User: The target is a DUF190 domain-containing protein from the Bacteroidota/Chlorobiota group.

Target sequence: MVKKLKHRSLGKLEIYIAPAHKVQHGRRSLFRKLFPKSTYIHLIEEAKKDGIINAAAHSTHTSFTTDGKIIAFSAEGDNAKLAMCVELVDKREKLEIFFLKHQELLREKVVIYKEVEFWDAE

Starting nanobody, numbered sequentially along the chain: QVQLVESGGGLVQAGGSLRLSCAASGFISDDSIMAWFRRAPGKEREFVAAIYLDSGSTFYTDSVKGRFTISRDHAKNTVSLQMNSLRPEDTAVYYCATLQRRSRKIYWGQGTRVTVSA

Structure prediction before any mutation:
């Protein structure tokens, strides 16, 4: 059987948020009121539910965001304000629907869309 | 700015049909997405359907595929959601939304209530 073309044109969505940012759970679960979830974990879980091809989060060492303050990693201090980048990979349309779905969490955050080639290694 | 007004909600028996409409006023760029979301009692707002205004491409959540159809009305900033074979779990407030892709601005309507009785 002849194999088909191994790469696709997809998108990458990059979302910068602070690791201390938490999701409000409302009144859905008493457990979540006591143990609120970090926004970056929530976004990755939602991406998995939506069948997003790949989602990952990574921390920055030194950054500023829309508030303009430079925040740097400190070995002795609190790094709760250092930006995390959540990256999602899928078709542009799925990423746009994801952005629309989670707009309240993503309001005024730095959100970047890039076109990428996705290489299937088979 | 953009204002969205939903209409067409109401009470319907299971198996019945409703058609929701969303009229947009103001400028909507041709690369915008118009979408329907819904919020059931005690649940978070969830995606239902979207249509791309430039291509006409549509997307649906799995639970409504084959039953709901999103379309745009001719010559107007109006999007409709034809809902067929309605089930009690479709009971929700339905919200129209638009995403202007370049500005990343999202506008929401006030919602229209749909109640599906057994």
């Amino acid at each position: 059987m002849v194999k088909k073309l191994k790469h696709r044109s997809l998108g990458k969505l990059e979302i910068y948020i602070a690791p201390a940012h938490k999701v409000q759970h409302g009144r859905r679960s008493l457990f979540r009121k006591l143990f609120p979830k970090s926004t970056y974990i929530h976004l990755i879980e939602e991406a998995k539910k939506d069948g997003i091809i790949n989602a990952a989060a990574h921390s920055t060492h030194t950054s500023f965001t829309t508030d303009g303050k430079i925040i740097a990693f400190s070995a002795e201090g609190d790094n709760a304000k250092l930006a995390m980048c959540v990256e999602l990979v899928d078709k542009r349309e799925k990423l746009e629907i994801f952005f629309l779905k989670h707009q309240e969490l993503l309001r005024e955050k730095v959100v970047i869309y890039k076109e990428v080639e996705f290489w299937d290694a088979e | 700015q953009v204002q969205l007004v939903e209409s067409g909600g109401g009470l319907v028996q299971a198996g019945g049909s409703l058609r929701l409409s969303c009229a947009a006023s103001g400028f909507i760029s041709d690369d915008s997405i118009m979408a329907w979301f819904r919020r059931a009692p005690g649940k978070e707002r969830e995606f239902v359907a979207a249509i791309y205004l430039d291509s006409g491409s549509t997307f649906y959540t799995d639970s409504v595929k084959g039953r709901f159809t999103i379309s745009r009305d001719h010559a107007k900033n109006t999007v409709s959601l034809q809902m067929n074979s309605l089930r009690p779990e479709d009971t929700a407030v339905y919200y129209c939304a638009t995403l202007q892709r370049r500005s990343r601005k999202i506008y929401w309507g006030q919602g229209t209530r749909v109640t599906v009785s057994a």

Model: All the structures and binding outcomes discussed here are computed predictions rather than measurements.

User: Give me a call on A35I with F59N in the binder: keep, cut, or indifferent?

Model: Cut; predicted binding worsens. A35 in CDR1 only grazes target L100, while F59 in CDR2 rests against target E93. The mutant adds bulk at the first site and trades a ring for a small polar amide at the second. It has no reliable bound structure, and neither mutation can be blamed alone. The starting sequence remains the working design.

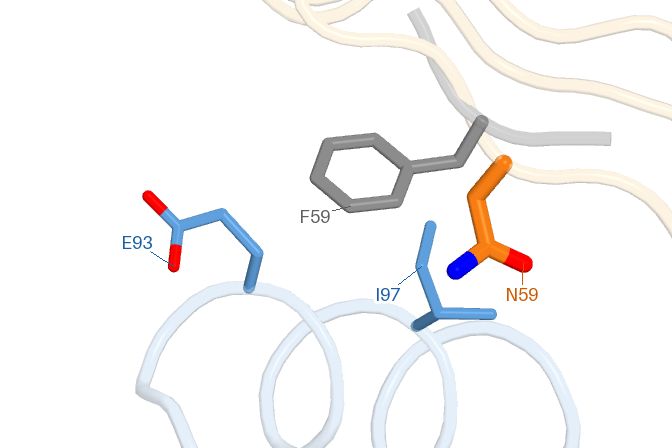
F59N is shown near target E93 and I97, with the old side chain gray, the new one orange and target residues blue. Dashes in these pictures mark polar contacts in a single prediction; the text goes by what most predictions agree on, which may be fewer bonds.

User: What happens to affinity when L99V and R101Y are introduced?

Model: Predicted affinity falls sharply. In the binder's CDR3, L99 lies against target F99 and L100, and R101 forms a salt bridge with target E96. Valine shortens the hydrophobic reach and tyrosine removes the positive charge. Either loss could matter, but the mutant cannot be placed well enough to tell.

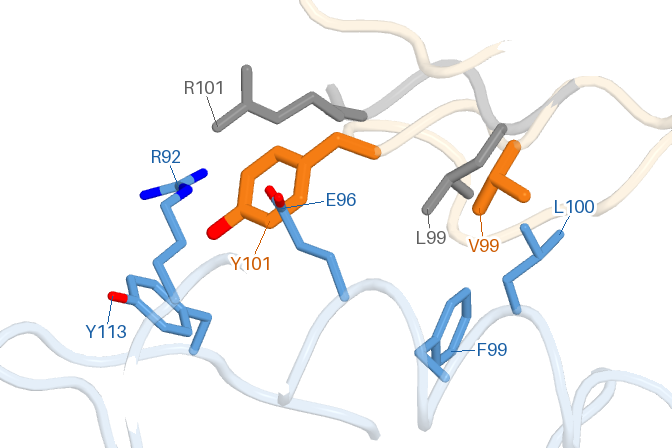
R101Y and L99V are overlaid on the working design's pose, with target R92, E96, F99 and L100.

User: Does Y52N with R101Y make this binder stickier?

Model: No, it is predicted to be less sticky. Binder Y52 in CDR2 leans on target E93 and hydrogen-bonds to target E96, the same glutamate that pairs with binder R101. The new contacts are uncertain, but changing both side chains plausibly weakens the hold on this acidic patch.

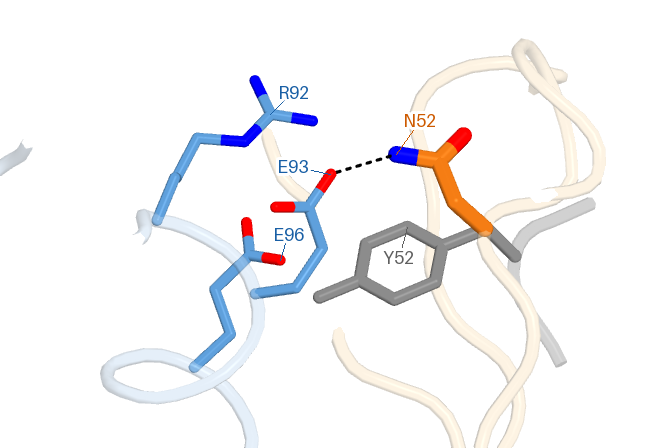
Y52N is shown with target R92, E93 and E96.

User: Does A50G improve binding to the target?

Model: No, it makes predicted binding much worse. Binder A50 in CDR2 only brushes target I97, and the mutant has no dependable placement. So light a contact does not explain so large a loss. Glycine may loosen the local backbone or leave a small cavity.

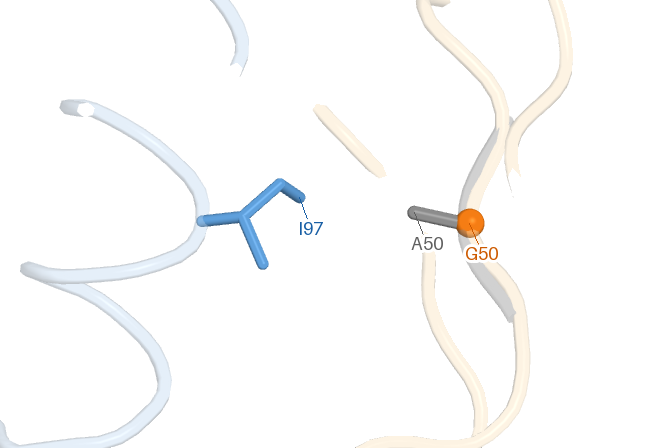
A50G is overlaid on the working design's pose, beside target I97.

User: Does I106Q confer improved recognition of the target?

Model: No, predicted recognition worsens. Binder I106 in CDR3 sits against target L100 and Q103, and with glutamine there the bound arrangement becomes uncertain. A polar amide is probably a poor substitute for a hydrocarbon next to the target's leucine.

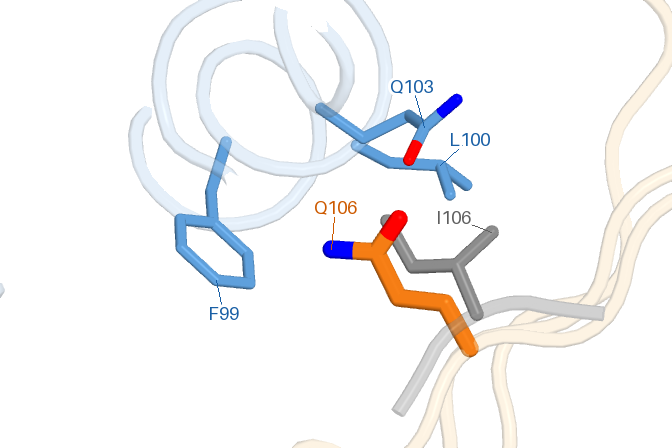
I106Q is shown with target F99, L100 and Q103.

User: What is your call on Y52F with F59P: keep, cut, or indifferent?

Model: Indifferent; predicted binding is flat, and neither is carried forward. Without its hydroxyl, binder residue 52 loses the hydrogen bond to target E96, though the ring still meets target E93 and now reaches I97. Binder residue 59 shifts its contact from target E93 to I97.

Elsewhere, binder S57 and W108 gain hydrogen bonds to target E93 and Q103, respectively, while binder R104 stops resting on target F99. These gains and losses may cancel.

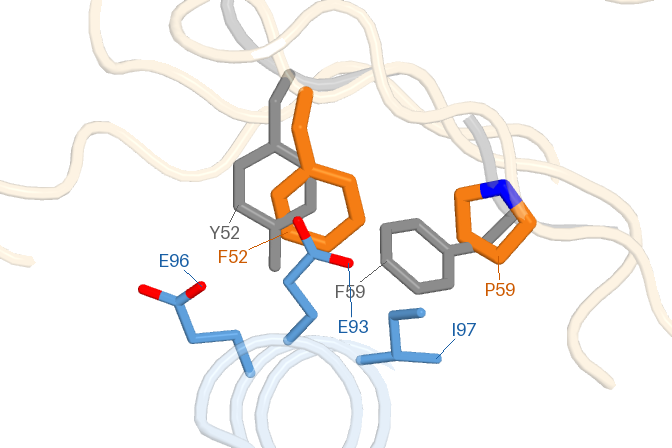
Y52F and F59P are shown with target E93, E96 and I97.

User: What happens to affinity with F59K?

Model: Computed affinity drops steeply. Binder F59 lies against target E93, so lysine might seem a natural charge partner, yet no convincing complex emerges. Asparagine here was also part of a losing mutant, whereas proline was part of a neutral one. That suggests the position prefers a nonpolar surface, though only lysine appears on its own.

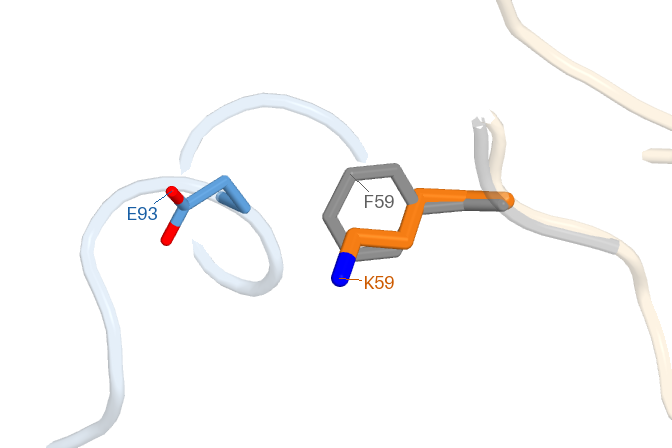
F59K is shown beside target E93.

User: Does R104G make the binder stickier?

Model: Yes, it is predicted to be stickier, and R104G joins the working design. Binder R104 in CDR3 rests on target F99 and hydrogen-bonds to the backbone of target V111, whereas glycine only skims F99. Binder I33 gains contact with target L100, and binder F37 loses contact with target K101.

These contacts do not readily explain the gain. Removing a long, charged side chain may let the loop settle more comfortably.

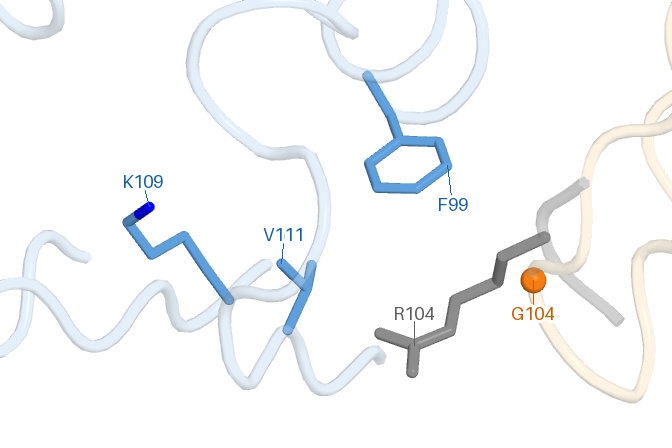
R104G is shown with target F99, K109 and V111.

User: Does I106L improve binding?

Model: Yes, modelled binding improves, so I106L is carried forward with R104G. In the working design, binder I106 touches target F99 and Q103; leucine retains only Q103. In the binder's framework, however, F37 now meets target Q103 and F47 meets target L100, while binder I33 loses its contact with that leucine.

Leucine stays hydrophobic, unlike the earlier glutamine, and its different branching may help the framework seat against the target helix.

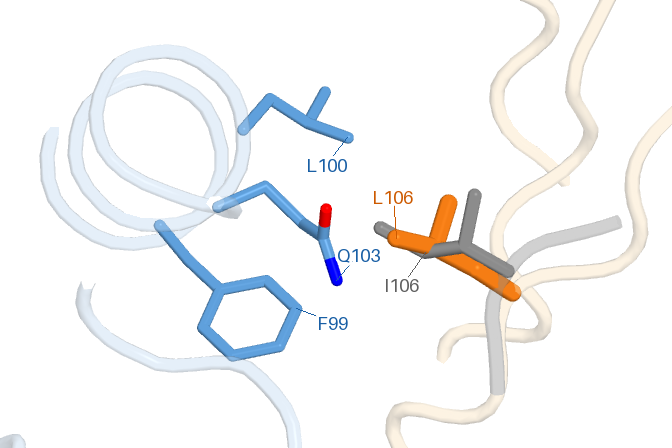
I106L is shown with target F99, L100 and Q103.

User: Do L99W and R101W together improve recognition?

Model: No, predicted recognition is far worse. Binder L99 fits against target F99 and L100. Binder R101, besides its salt bridge to target E96, now hydrogen-bonds to the backbone of target R92, despite their like charges. The mutant's position is unresolved; the bulky tryptophans may crowd the site, and the salt bridge is no longer possible.

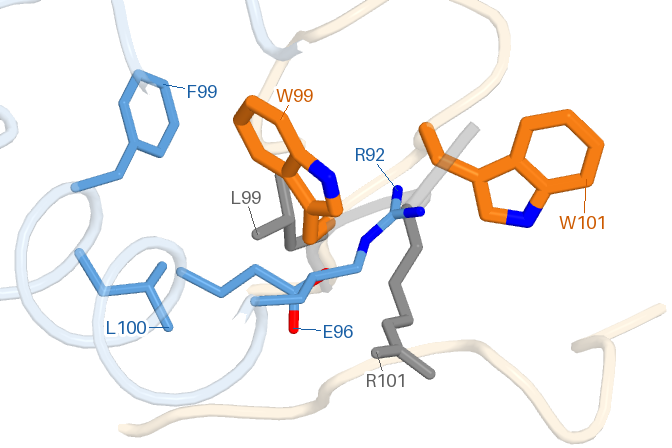
R101W and L99W are overlaid on the working design's pose, with target R92, E96, F99 and L100.

User: Give me a call on S103T: keep, cut, or indifferent?

Model: Indifferent; computed binding is about the same. Neither serine nor threonine at this CDR3 position makes lasting contact with the target, so the extra methyl group presumably has little to act on. The working design keeps S103.

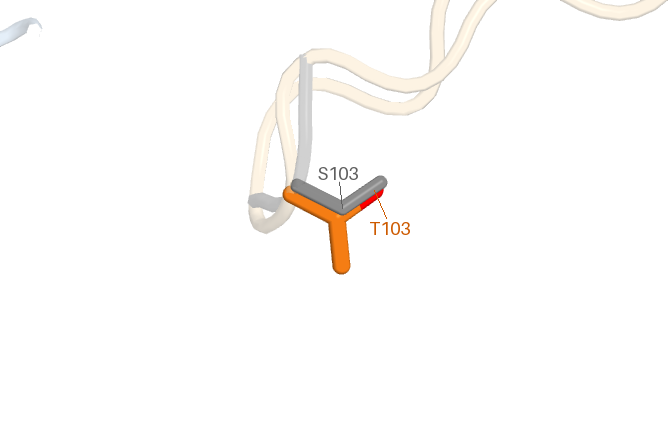
S103T is shown with no target residue close enough to draw.

User: What happens to affinity when A50F and L106E are introduced?

Model: Predicted affinity falls a long way. Binder A50 lightly touches target I97 and L100, and binder L106 lies against target Q103. The mutant gives no trustworthy bound structure. Phenylalanine may be too large for alanine's space, and glutamate puts a charge where hydrophobic residues have fared best, but their effects cannot be separated.

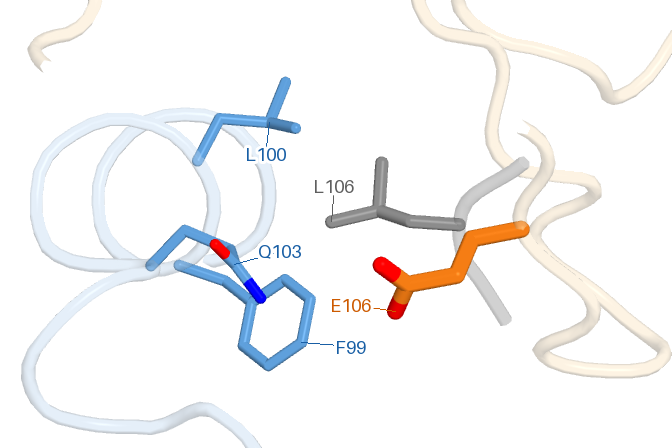
L106E is overlaid on the working design's pose, with target F99, L100 and Q103.

User: Does Y52F alone make the binder stickier?

Model: No, it is modelled as less sticky. Binder Y52 hydrogen-bonds to target E96 and the backbone of target E93. Phenylalanine lies against both, and against target I97, but cannot form those bonds.

Binder S55 and S57 gain hydrogen bonds to target E93, although binder D54 now brings a like charge close to it. Binder F37 and R45 lose packing against target Q103 and E104, respectively, and binder R101 loses its backbone bond to target R92. The hydroxyl probably helps align the interface. The earlier neutral result included F59P and a different CDR3, either of which might have offset its loss.

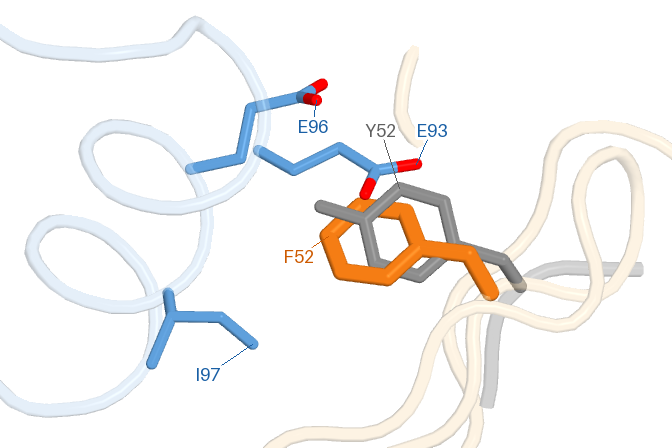
Y52F is shown with target E93, E96 and I97.

User: Does L99Y with R101Y improve binding?

Model: No, it makes predicted binding far worse. The mutations replace the binder's leucine against target F99 and L100 and its arginine paired with target E96, leaving no well-defined complex. Every mutant changing both positions has done badly, but each removes the arginine, so the leucine's own importance remains unclear.

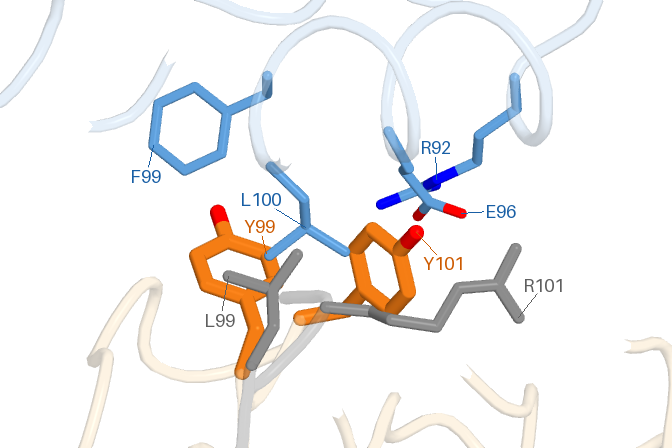
R101Y and L99Y are overlaid on the working design's pose, with target R92, E96, F99 and L100.

User: Does I33T confer better recognition?

Model: No, computed recognition worsens greatly. Binder I33 in CDR1 presses against target E96, and threonine's contacts cannot be assigned with confidence. Glutamate has a hydrocarbon stem as well as a charged tip, and the larger, nonpolar isoleucine probably covers that stem better.

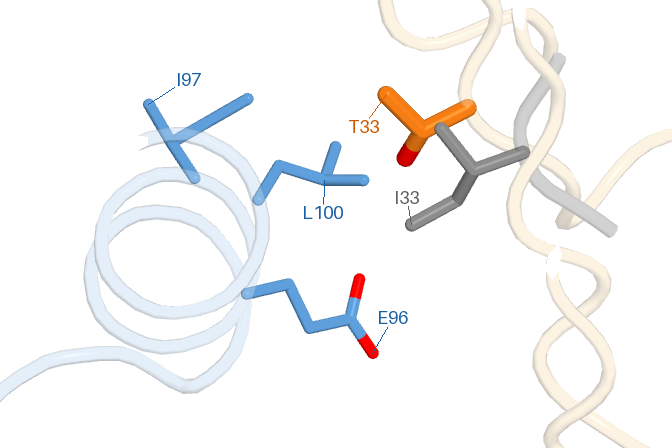
I33T is shown with target E96, I97 and L100.

User: Keep, cut, or indifferent on R101D?

Model: Cut; predicted binding is much weaker. Binder R101 lies against target R92 and E96, bonding to the backbone of the first and pairing with the charge of the second. The mutant has no reliable placement, but aspartate is shorter and would likely repel that glutamate. This mutation isolates the position, supporting the idea that losing arginine also hurt the earlier paired mutants.

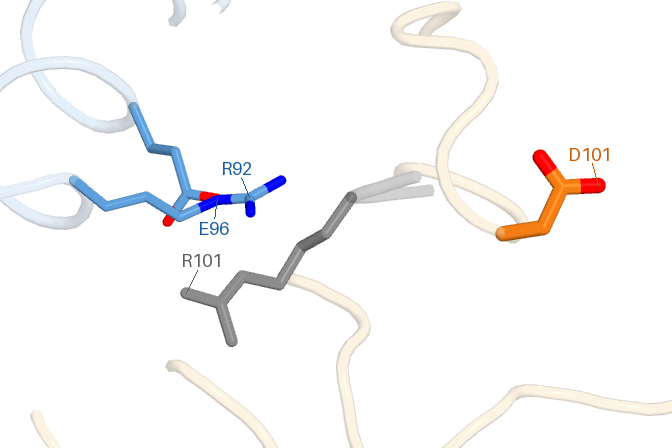
R101D is overlaid on the working design's pose, with target R92 and E96.

User: What happens to affinity with S55D?

Model: Predicted affinity holds steady. This CDR2 position has no persistent target contact as either serine or aspartate, so the added charge may simply sit in solvent. The working design keeps S55.

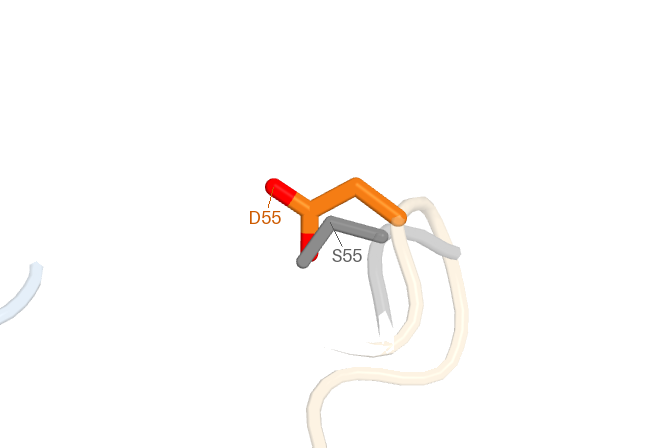
S55D is shown with no target residue near enough to draw.

User: Do S32F and Q100H make the binder stickier?

Model: Yes, it is predicted to be stickier, and both enter the working design. Neither binder position, 32 in CDR1 or 100 in CDR3, touches the target consistently before or after. Binder Y52 does gain contact with target I97. The mutations may reshape the loops around their interface neighbours, but direct contacts do not explain the gain, and neither can take sole credit.

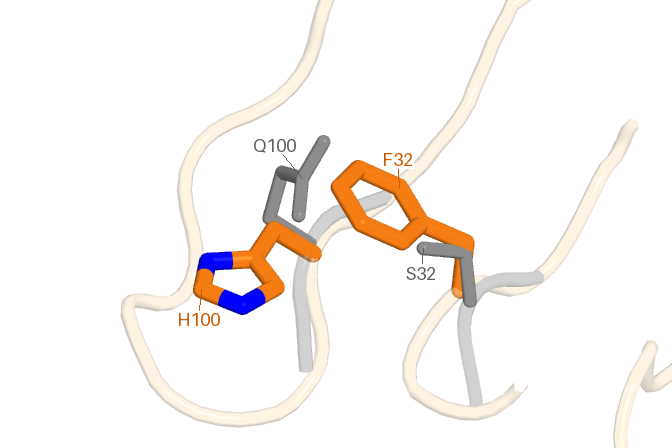
S32F and Q100H are shown with no target residue close enough to draw.

User: Which design is best overall?

Model: The working design carrying S32F, Q100H, R104G and I106L. It is predicted to bind far better than the start, with moderate confidence in the modelled interface.

Final sequence: QVQLVESGGGLVQAGGSLRLSCAASGFISDDFIMAWFRRAPGKEREFVAAIYLDSGSTFYTDSVKGRFTISRDHAKNTVSLQMNSLRPEDTAVYYCATLHRRSGKLYWGQGTRVTVSA

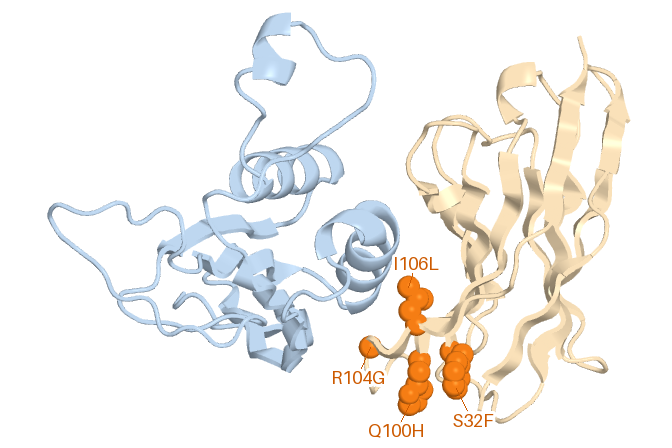
The whole final complex is shown with the target pale blue, the binder pale orange and side chains that differ from the start as orange spheres.

User: What does this target want from a binder?

Model: The predictions favor a binder that matches both the acidic and the hydrophobic parts of the target's helical surface. Around target E93 and E96, they favor the binder's long, positive R101 for salt bridges, Y52 with its hydroxyl for hydrogen bonds, and nonpolar I33 for packing. At the other end, binder R45 pairs with target E104.

Between these, target I97, F99 and L100 are covered by the binder's hydrophobic F59, L99, F37 and F47, with binder L106 against target Q103. The framework's role rests on modelled contacts alone for F37, R45 and F47. The predictions also favor alanine at binder position 50, glycine at 104, leucine over isoleucine at 106, and F32 with H100 as a pair.

In the binder, they argue against replacing R101, dropping the Y52 hydroxyl on its own, shrinking A50 to glycine, or putting polar or charged side chains at 33, 59 or 106. Extra bulk at 35, 50 or 99 is also suspect, though that evidence comes only from paired mutations.